# Nanobody swaps against an Aeromicrobium DUF2188 domain-containing protein

Target sequence: MHDAVPAPSDEVETYPRHGLWHNRLIASDGGFLGTHTTRDEAVAAGRDEARWRRVPHVVREVDGSTQRRILDDA

Starting nanobody (VHH): DVQLVESGGGLVQAGGSLGLSCAASGTIFKNNPMGWYRQAPGKQREMVATSVNGGRTIYADSAKGRFTISRDNAKNTVYLQMNSLKPEDTAVYYCNYLSFSGYLPPKDYWGQGTQVTVSS

Computed backbone of the complex, before any changes:
């Protein structure tokens, strides 16, 4: 069976929507990862997800801009 | 595709209670956010209560201690029990379901809204 190796465009995105903060996996089999009340909680959870999955972590700000990626490899 | 139908709104005296329900048709996922927002005249729509992953619930400060969200995944329905209602709670209440899939952007689904009016 083919193991789930990340594609180059796969990433975890942390983003705000309607007063909450969400994490999602952007991938062909991606989807919802979790919801939090604060940016800091969502970013921490999203960073952990991205590290485990070996994909970049992207944080989208309230104005829609994409903020610095947080990569977990050395 | 998802359609949401709210019910339960109405006119109530201050200090009273109302129960809202929102039934979803179509495919929804139990861990995706689904909940209640409200919009008073001249104001922006704001979150009231949301059911999220793992059965967790999130409340706006204005709702804590007075409102209770519950979710029946077998019926694809969320409920909002509103107690100790105040005139400031007067608004159109909307149900929301947030969809995530693949590489597509997140998509909101909204109901038509149900009016809640709290008289002093």

The site spans target strand residues, including Y15, R17, H22, R24 and F32, and nearby loop residues such as D10, H18, A27, S28 and G30. The nanobody meets it mainly through CDR3, helped by CDR1, CDR2 and the framework. Numbering runs sequentially along each chain, without an antibody scheme.

Every structure and binding outcome here is computed, with no experimental measurement. Each design is compared with the parent sequence, the best one so far, and all swaps are in the nanobody.

## Y103F

CDR3 residue Y103 lies against target I26, A27 and S28, and hydrogen-bonds to target D10 and the S28 backbone. With phenylalanine, predicted affinity is about the same, so the parent stays. Both bonds go, as does nanobody F100's contact with target H22, but the ring keeps its neighbours. The hydroxyl seems to add little.

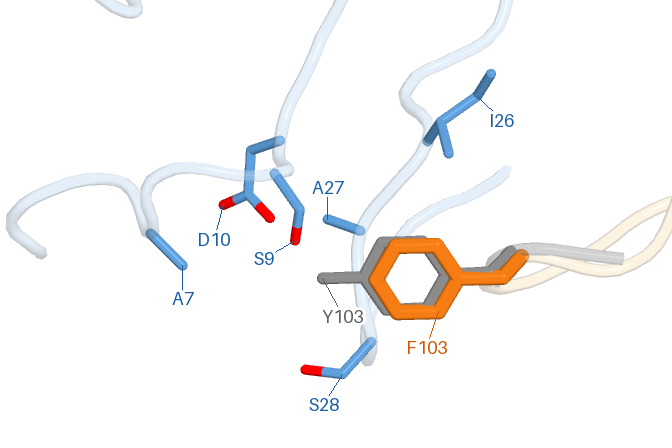
Y103F near target D10, I26, A27 and S28, with the old side chain gray, the new one orange and target residues blue. The close-ups each come from a single predicted structure, whose polar contacts are dashed; some don't hold up in repeat predictions, and the text doesn't count them.

## G102L

G102, in CDR3, forms a backbone-to-backbone hydrogen bond with target G30. Leucine makes predicted affinity much lower, and the complex cannot be modelled reliably. Glycine may allow a close approach or a backbone bend that leucine hinders.

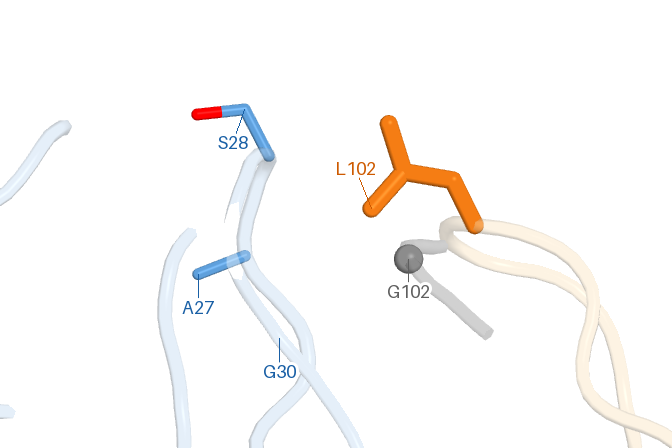
G102L beside target A27, S28 and G30.

## G102K

Lysine now replaces the same glycine, the partner of target G30. Predicted affinity is lower. K102 reaches target A27 and S28, but the G30 bond disappears and nanobody F100 loses target Y15 and H22. Even a flexible side chain appears to unsettle the loop.

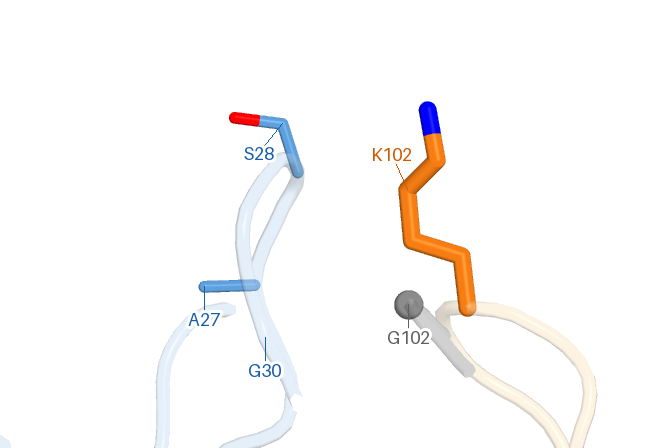
G102K with target A27, S28 and G30.

## N31I, I58R and Y103F

N31 in CDR1 only grazes target F32, I58 in CDR2 rests against target L20 and T37, and Y103 bonds to target D10 and S28. The three swaps give much lower predicted affinity and no dependable binding geometry. Y103F was neutral alone, so suspicion falls on the others, perhaps the charge placed beside target L20.

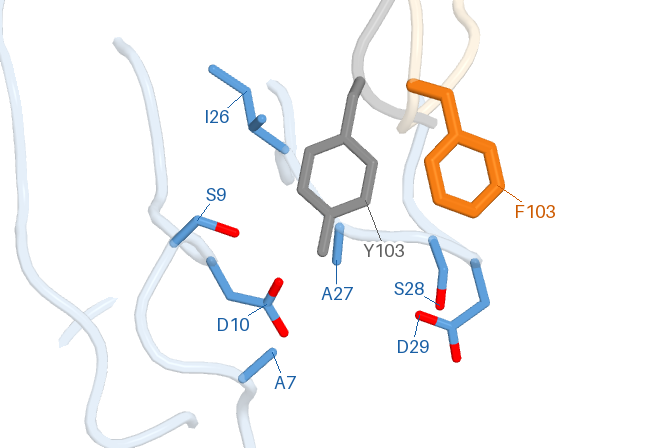
Y103F near target D10 and I26 to D29, with the variant laid onto the parent's pose.

## N32L, L98F and S101W

CDR1 residue N32 touches target F32. In CDR3, L98 contacts target R17 and H22, while S101 skims target G30. Predicted affinity is lower for this design. L32 keeps its contact, W101 gains nothing, and F98 trades target H22 for Y15. Nanobody F100 loses target Y15 and H22, possibly through crowding by the added bulk.

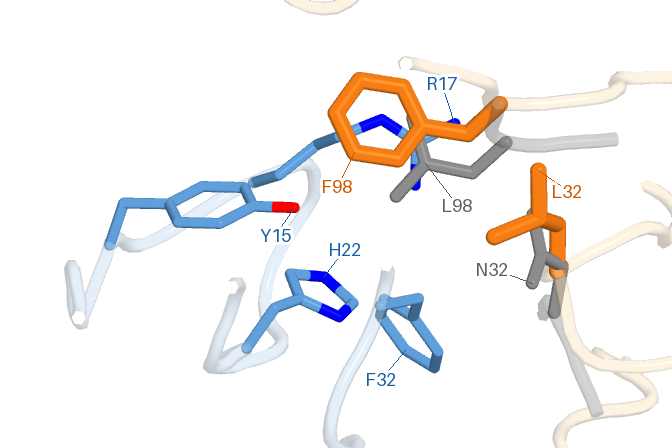
L98F and N32L among target Y15, R17, H22 and F32.

## N53S, F100V and L104R

N53 in CDR2 touches target F32 and bonds to the target T35 backbone. In CDR3, F100 contacts target Y15, H22, G31 and F32, and the L104 backbone bonds to target R24. Predicted affinity is higher, and this design becomes the parent sequence.

S53 gives up the T35 bond, V100 sits against target R24, G31 and F32, and R104 retains the backbone bond. Nanobody P106 gains a backbone bond to target R17. The smaller valine may let CDR3 settle better, though no swap can be credited individually.

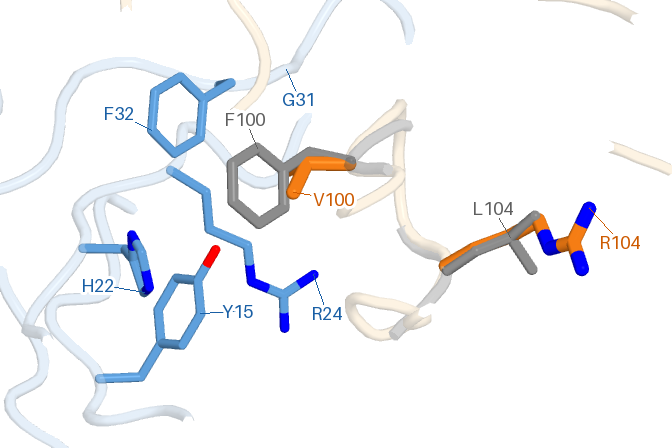
F100V and L104R with target Y15, H22, R24, G31 and F32.

## P33Q, V100F and R104V

P33 in CDR1 rests on target F32, V100 contacts target R24, G31 and F32, and R104 holds target R24 through its backbone. These swaps leave predicted affinity much lower, with no trustworthy pose. Losing proline's rigidity or adding a branched valine could disturb the loops, but the cause is unresolved.

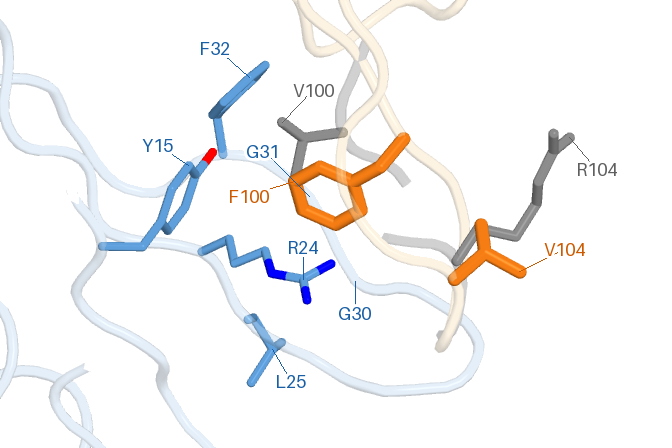
V100F and R104V near target Y15, R24, G31 and F32.

## P33A, V100F and Y103F

P33 and V100 both touch target F32, while Y103 lies along target S9 and I26 to S28, bonding to D10 and S28. Predicted affinity comes out lower. A33 and F100 keep the same partners, but F103 loses S9 and both bonds, and nanobody P106 loses its bond to target R17. A new salt bridge from nanobody R56 to target E41 evidently does not compensate.

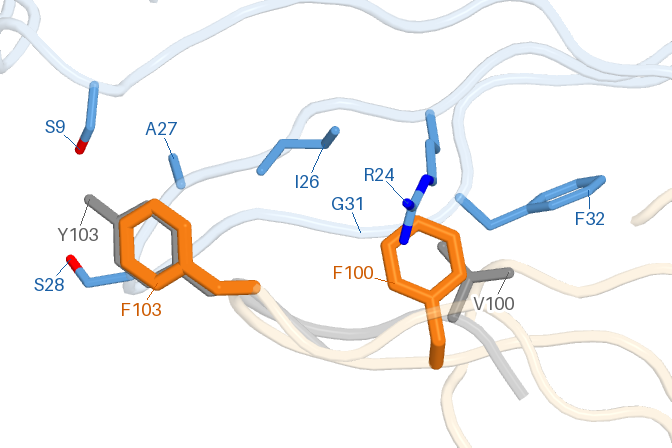
Y103F and V100F with target S9, R24, I26 to S28, G31 and F32.

## N32Y, I58P and G102T

N32 meets target F32, I58 meets target T35 and T37, and G102 bonds to target G30. Together the swaps yield much lower predicted affinity, and the nanobody's placement is uncertain. Replacing the glycine is a likely contributor, and proline could also distort CDR2.

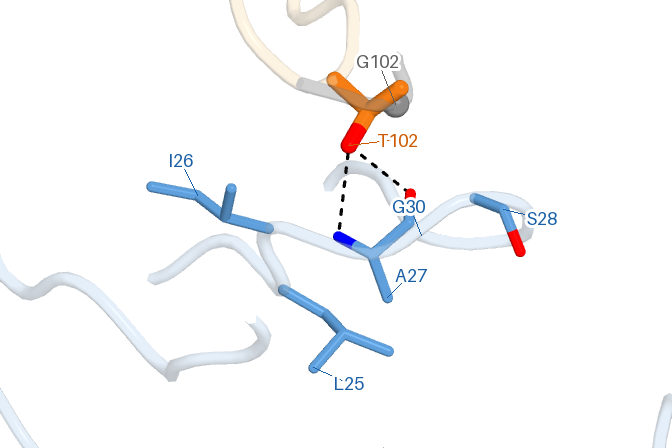
G102T beside target L25 to S28 and G30.

## G102S, Y103R and P105G

Within CDR3, G102 bonds to target G30, Y103 bonds to target D10 and S28, and P105 just brushes target R24. Predicted affinity is much lower. S102 bonds to the target A27 backbone instead, while R103 forms a salt bridge with target D10 and bonds to S9 and the I26 backbone. These additions may not repay the lost G30 bond, aromatic ring and proline stiffness.

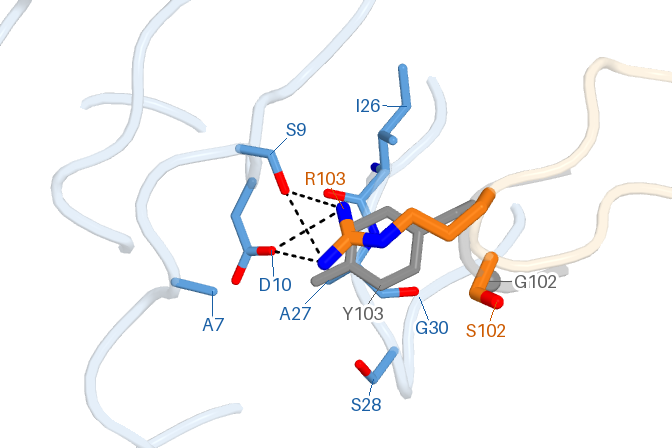
Y103R and G102S near target S9, D10, I26, A27 and G30.

## G102S, K107H and D108E

G102 pairs with target G30. Further along CDR3, K107 grazes target R17, and D108 makes a salt bridge with it and a hydrogen bond with target H18. This design has much lower predicted affinity. S102 bonds to the target A27 and G30 backbones, E108 preserves aspartate's interactions, and H107 makes no lasting contact. Nanobody L98 and P106 both lose target R17, which suggests a shifted loop.

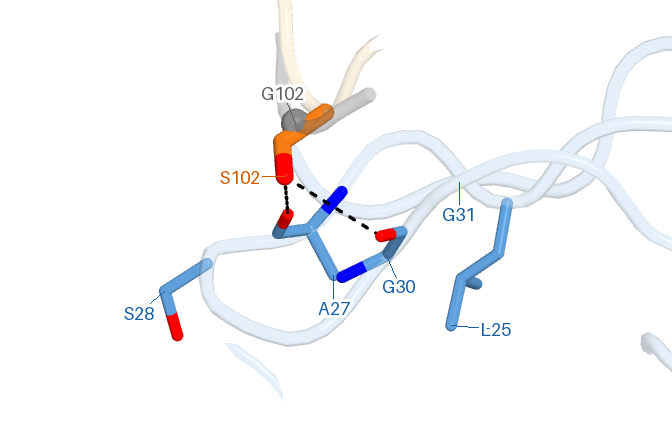
G102S with target A27, S28, G30 and G31.

## P106W

CDR3 residue P106 nestles against target Y15 and R24, and its backbone bonds to target R17. Tryptophan leads to lower predicted affinity. It touches all three but loses the bond, and nanobody L98 moves from target R17 to Y15. Proline's compact, rigid ring probably fits better.

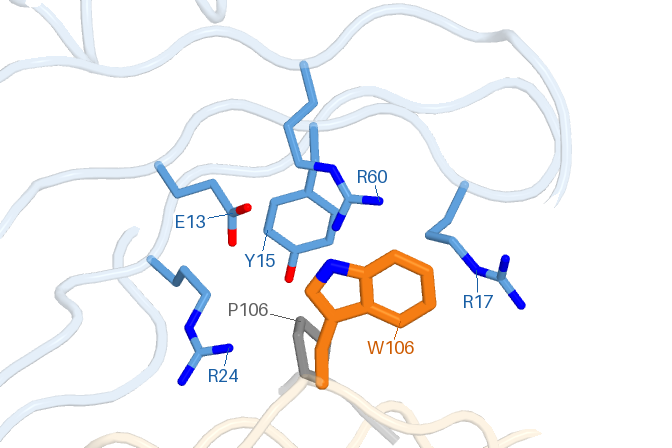
P106W among target Y15, R17 and R24.

## P106N

Asparagine replaces the same proline beside target Y15, R17 and R24. Predicted affinity is lower here too. N106 hydrogen-bonds to target Y15 and R24, and the nanobody S101 and G102 backbones also bond to R24, but the R17 bond goes. Proline's shape seems worth more than the extra polar contacts.

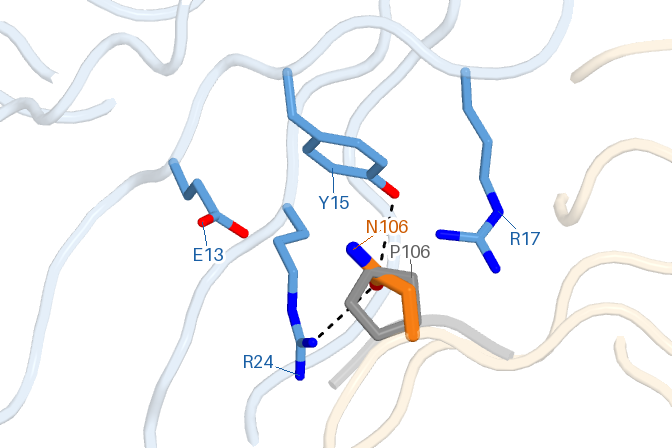
P106N with target E13, Y15, R17 and R24.

## Y103F on the N53S, F100V, L104R parent

Y103 touches target S9 and I26 to S28, with hydrogen bonds to D10 and S28. Predicted affinity is essentially unchanged with phenylalanine, and the parent is kept. F103 loses S9 and both bonds but still covers target I26 to S28, again pointing to the ring as the useful part.

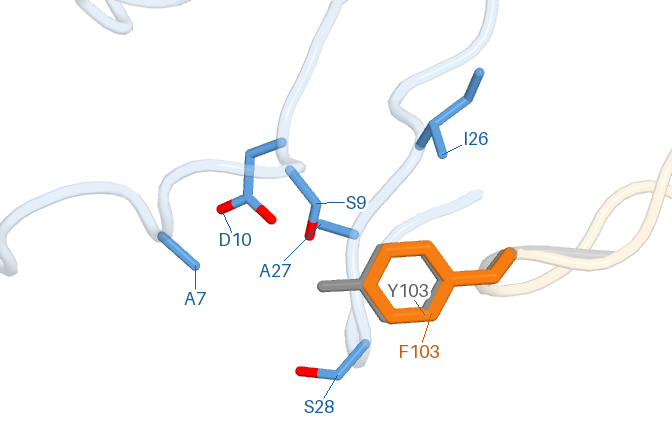
Y103F beside target S9, D10 and I26 to S28.

## S101Q, G102I and D108W

S101 lightly touches target G30 and G31, G102 bonds to target G30, and D108 engages target R17 and H18. The combination brings much lower predicted affinity, and no convincing complex forms in the model. Losing either the glycine or the acid that balances target R17 could be responsible.

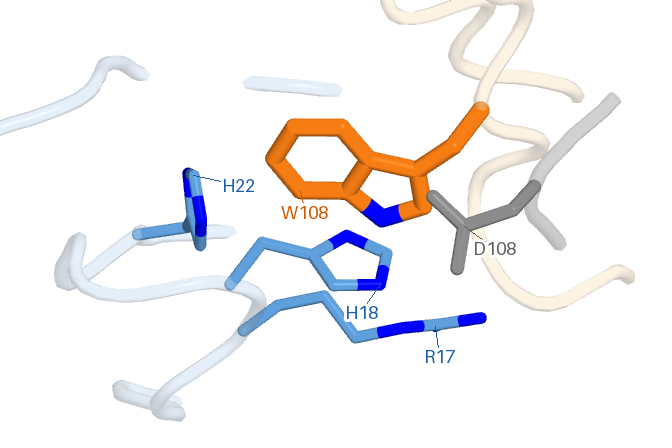
D108W near target R17, H18 and H22.

## L98H

L98 lies against target R17 and H22. With histidine, predicted affinity is higher, making this the new parent sequence. H98 hydrogen-bonds to target Y15 and R17, and nanobody Y37 (framework) and N96 (CDR3) also gain bonds to R17. Nanobody P106 loses its R17 bond, and D108 keeps its salt bridge but loses its bond to target H18. Histidine likely suits this polar spot because it offers hydrogen bonds that leucine and phenylalanine cannot.

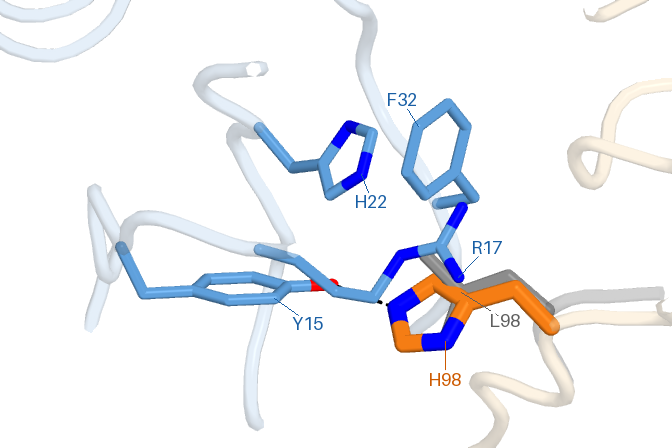
L98H among target Y15, R17, H22 and F32.

## R56S, V100H and P106K

R56 in CDR2 bonds to the target T35 backbone, V100 touches target R24, G31 and F32, and P106 contacts target Y15 and R24. Predicted affinity ends up lower. S56 lets go of the target, and H100 bonds to target R24 but leaves F32. K106 forms a salt bridge with target E13 while sitting near positively charged R24. Repulsion and the lost proline may both contribute.

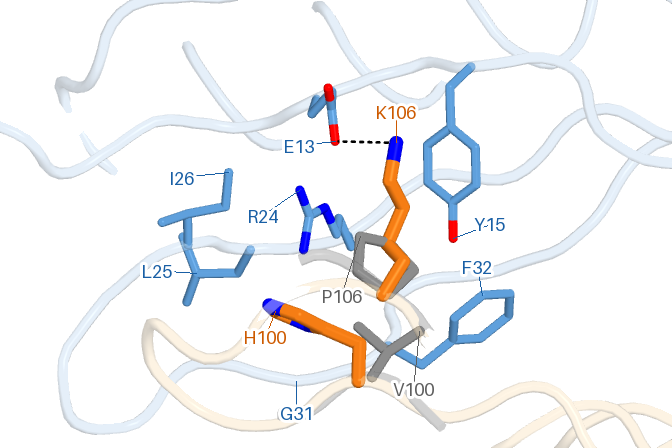
V100H and P106K with target E13, Y15, R24, I26 and F32.

## The best design

The best design carries N53S, L98H, F100V and L104R. Its predicted affinity is much higher than the starting nanobody's, and its modelled interface is moderately confident.

Final sequence: DVQLVESGGGLVQAGGSLGLSCAASGTIFKNNPMGWYRQAPGKQREMVATSVSGGRTIYADSAKGRFTISRDNAKNTVYLQMNSLKPEDTAVYYCNYHSVSGYRPPKDYWGQGTQVTVSS

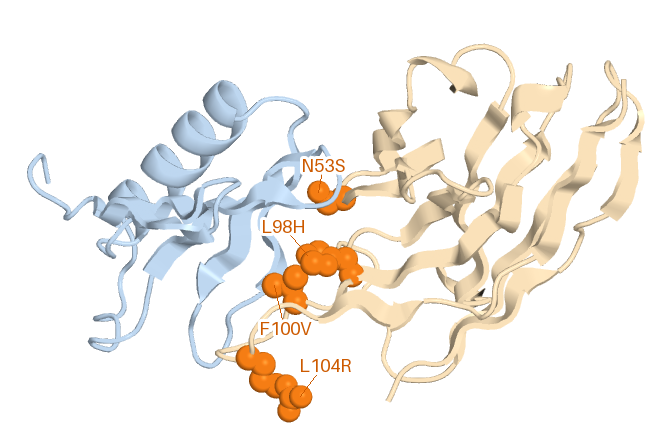
The final complex, with the target pale blue, the nanobody pale orange and side chains that differ from the start as orange spheres.

## What this target wants from a binder

The predictions favor polar partners around target R17 and Y15. Nanobody H98 is the only improving swap shown in isolation, and Y37, N96 and acidic D108 join it around R17.

They also favor keeping CDR3's shape, with glycine at 102 against target G30 and proline at 106 against target Y15 and R24. Position 103 takes either tyrosine or phenylalanine over target I26 to S28. Compact V100 and backbone-bonded R104 sit by target R24, although their benefit is seen only together with S53.

Outside CDR3, nanobody N32 and P33 cover target F32, V52 and R56 hold target T35, and I58 spans target L20, T35 and T37. Their individual preferences remain untested.

The main things to avoid are a side chain at 102 and replacement of P106, since every design with either has lower predicted affinity, even when it adds hydrogen bonds or a salt bridge.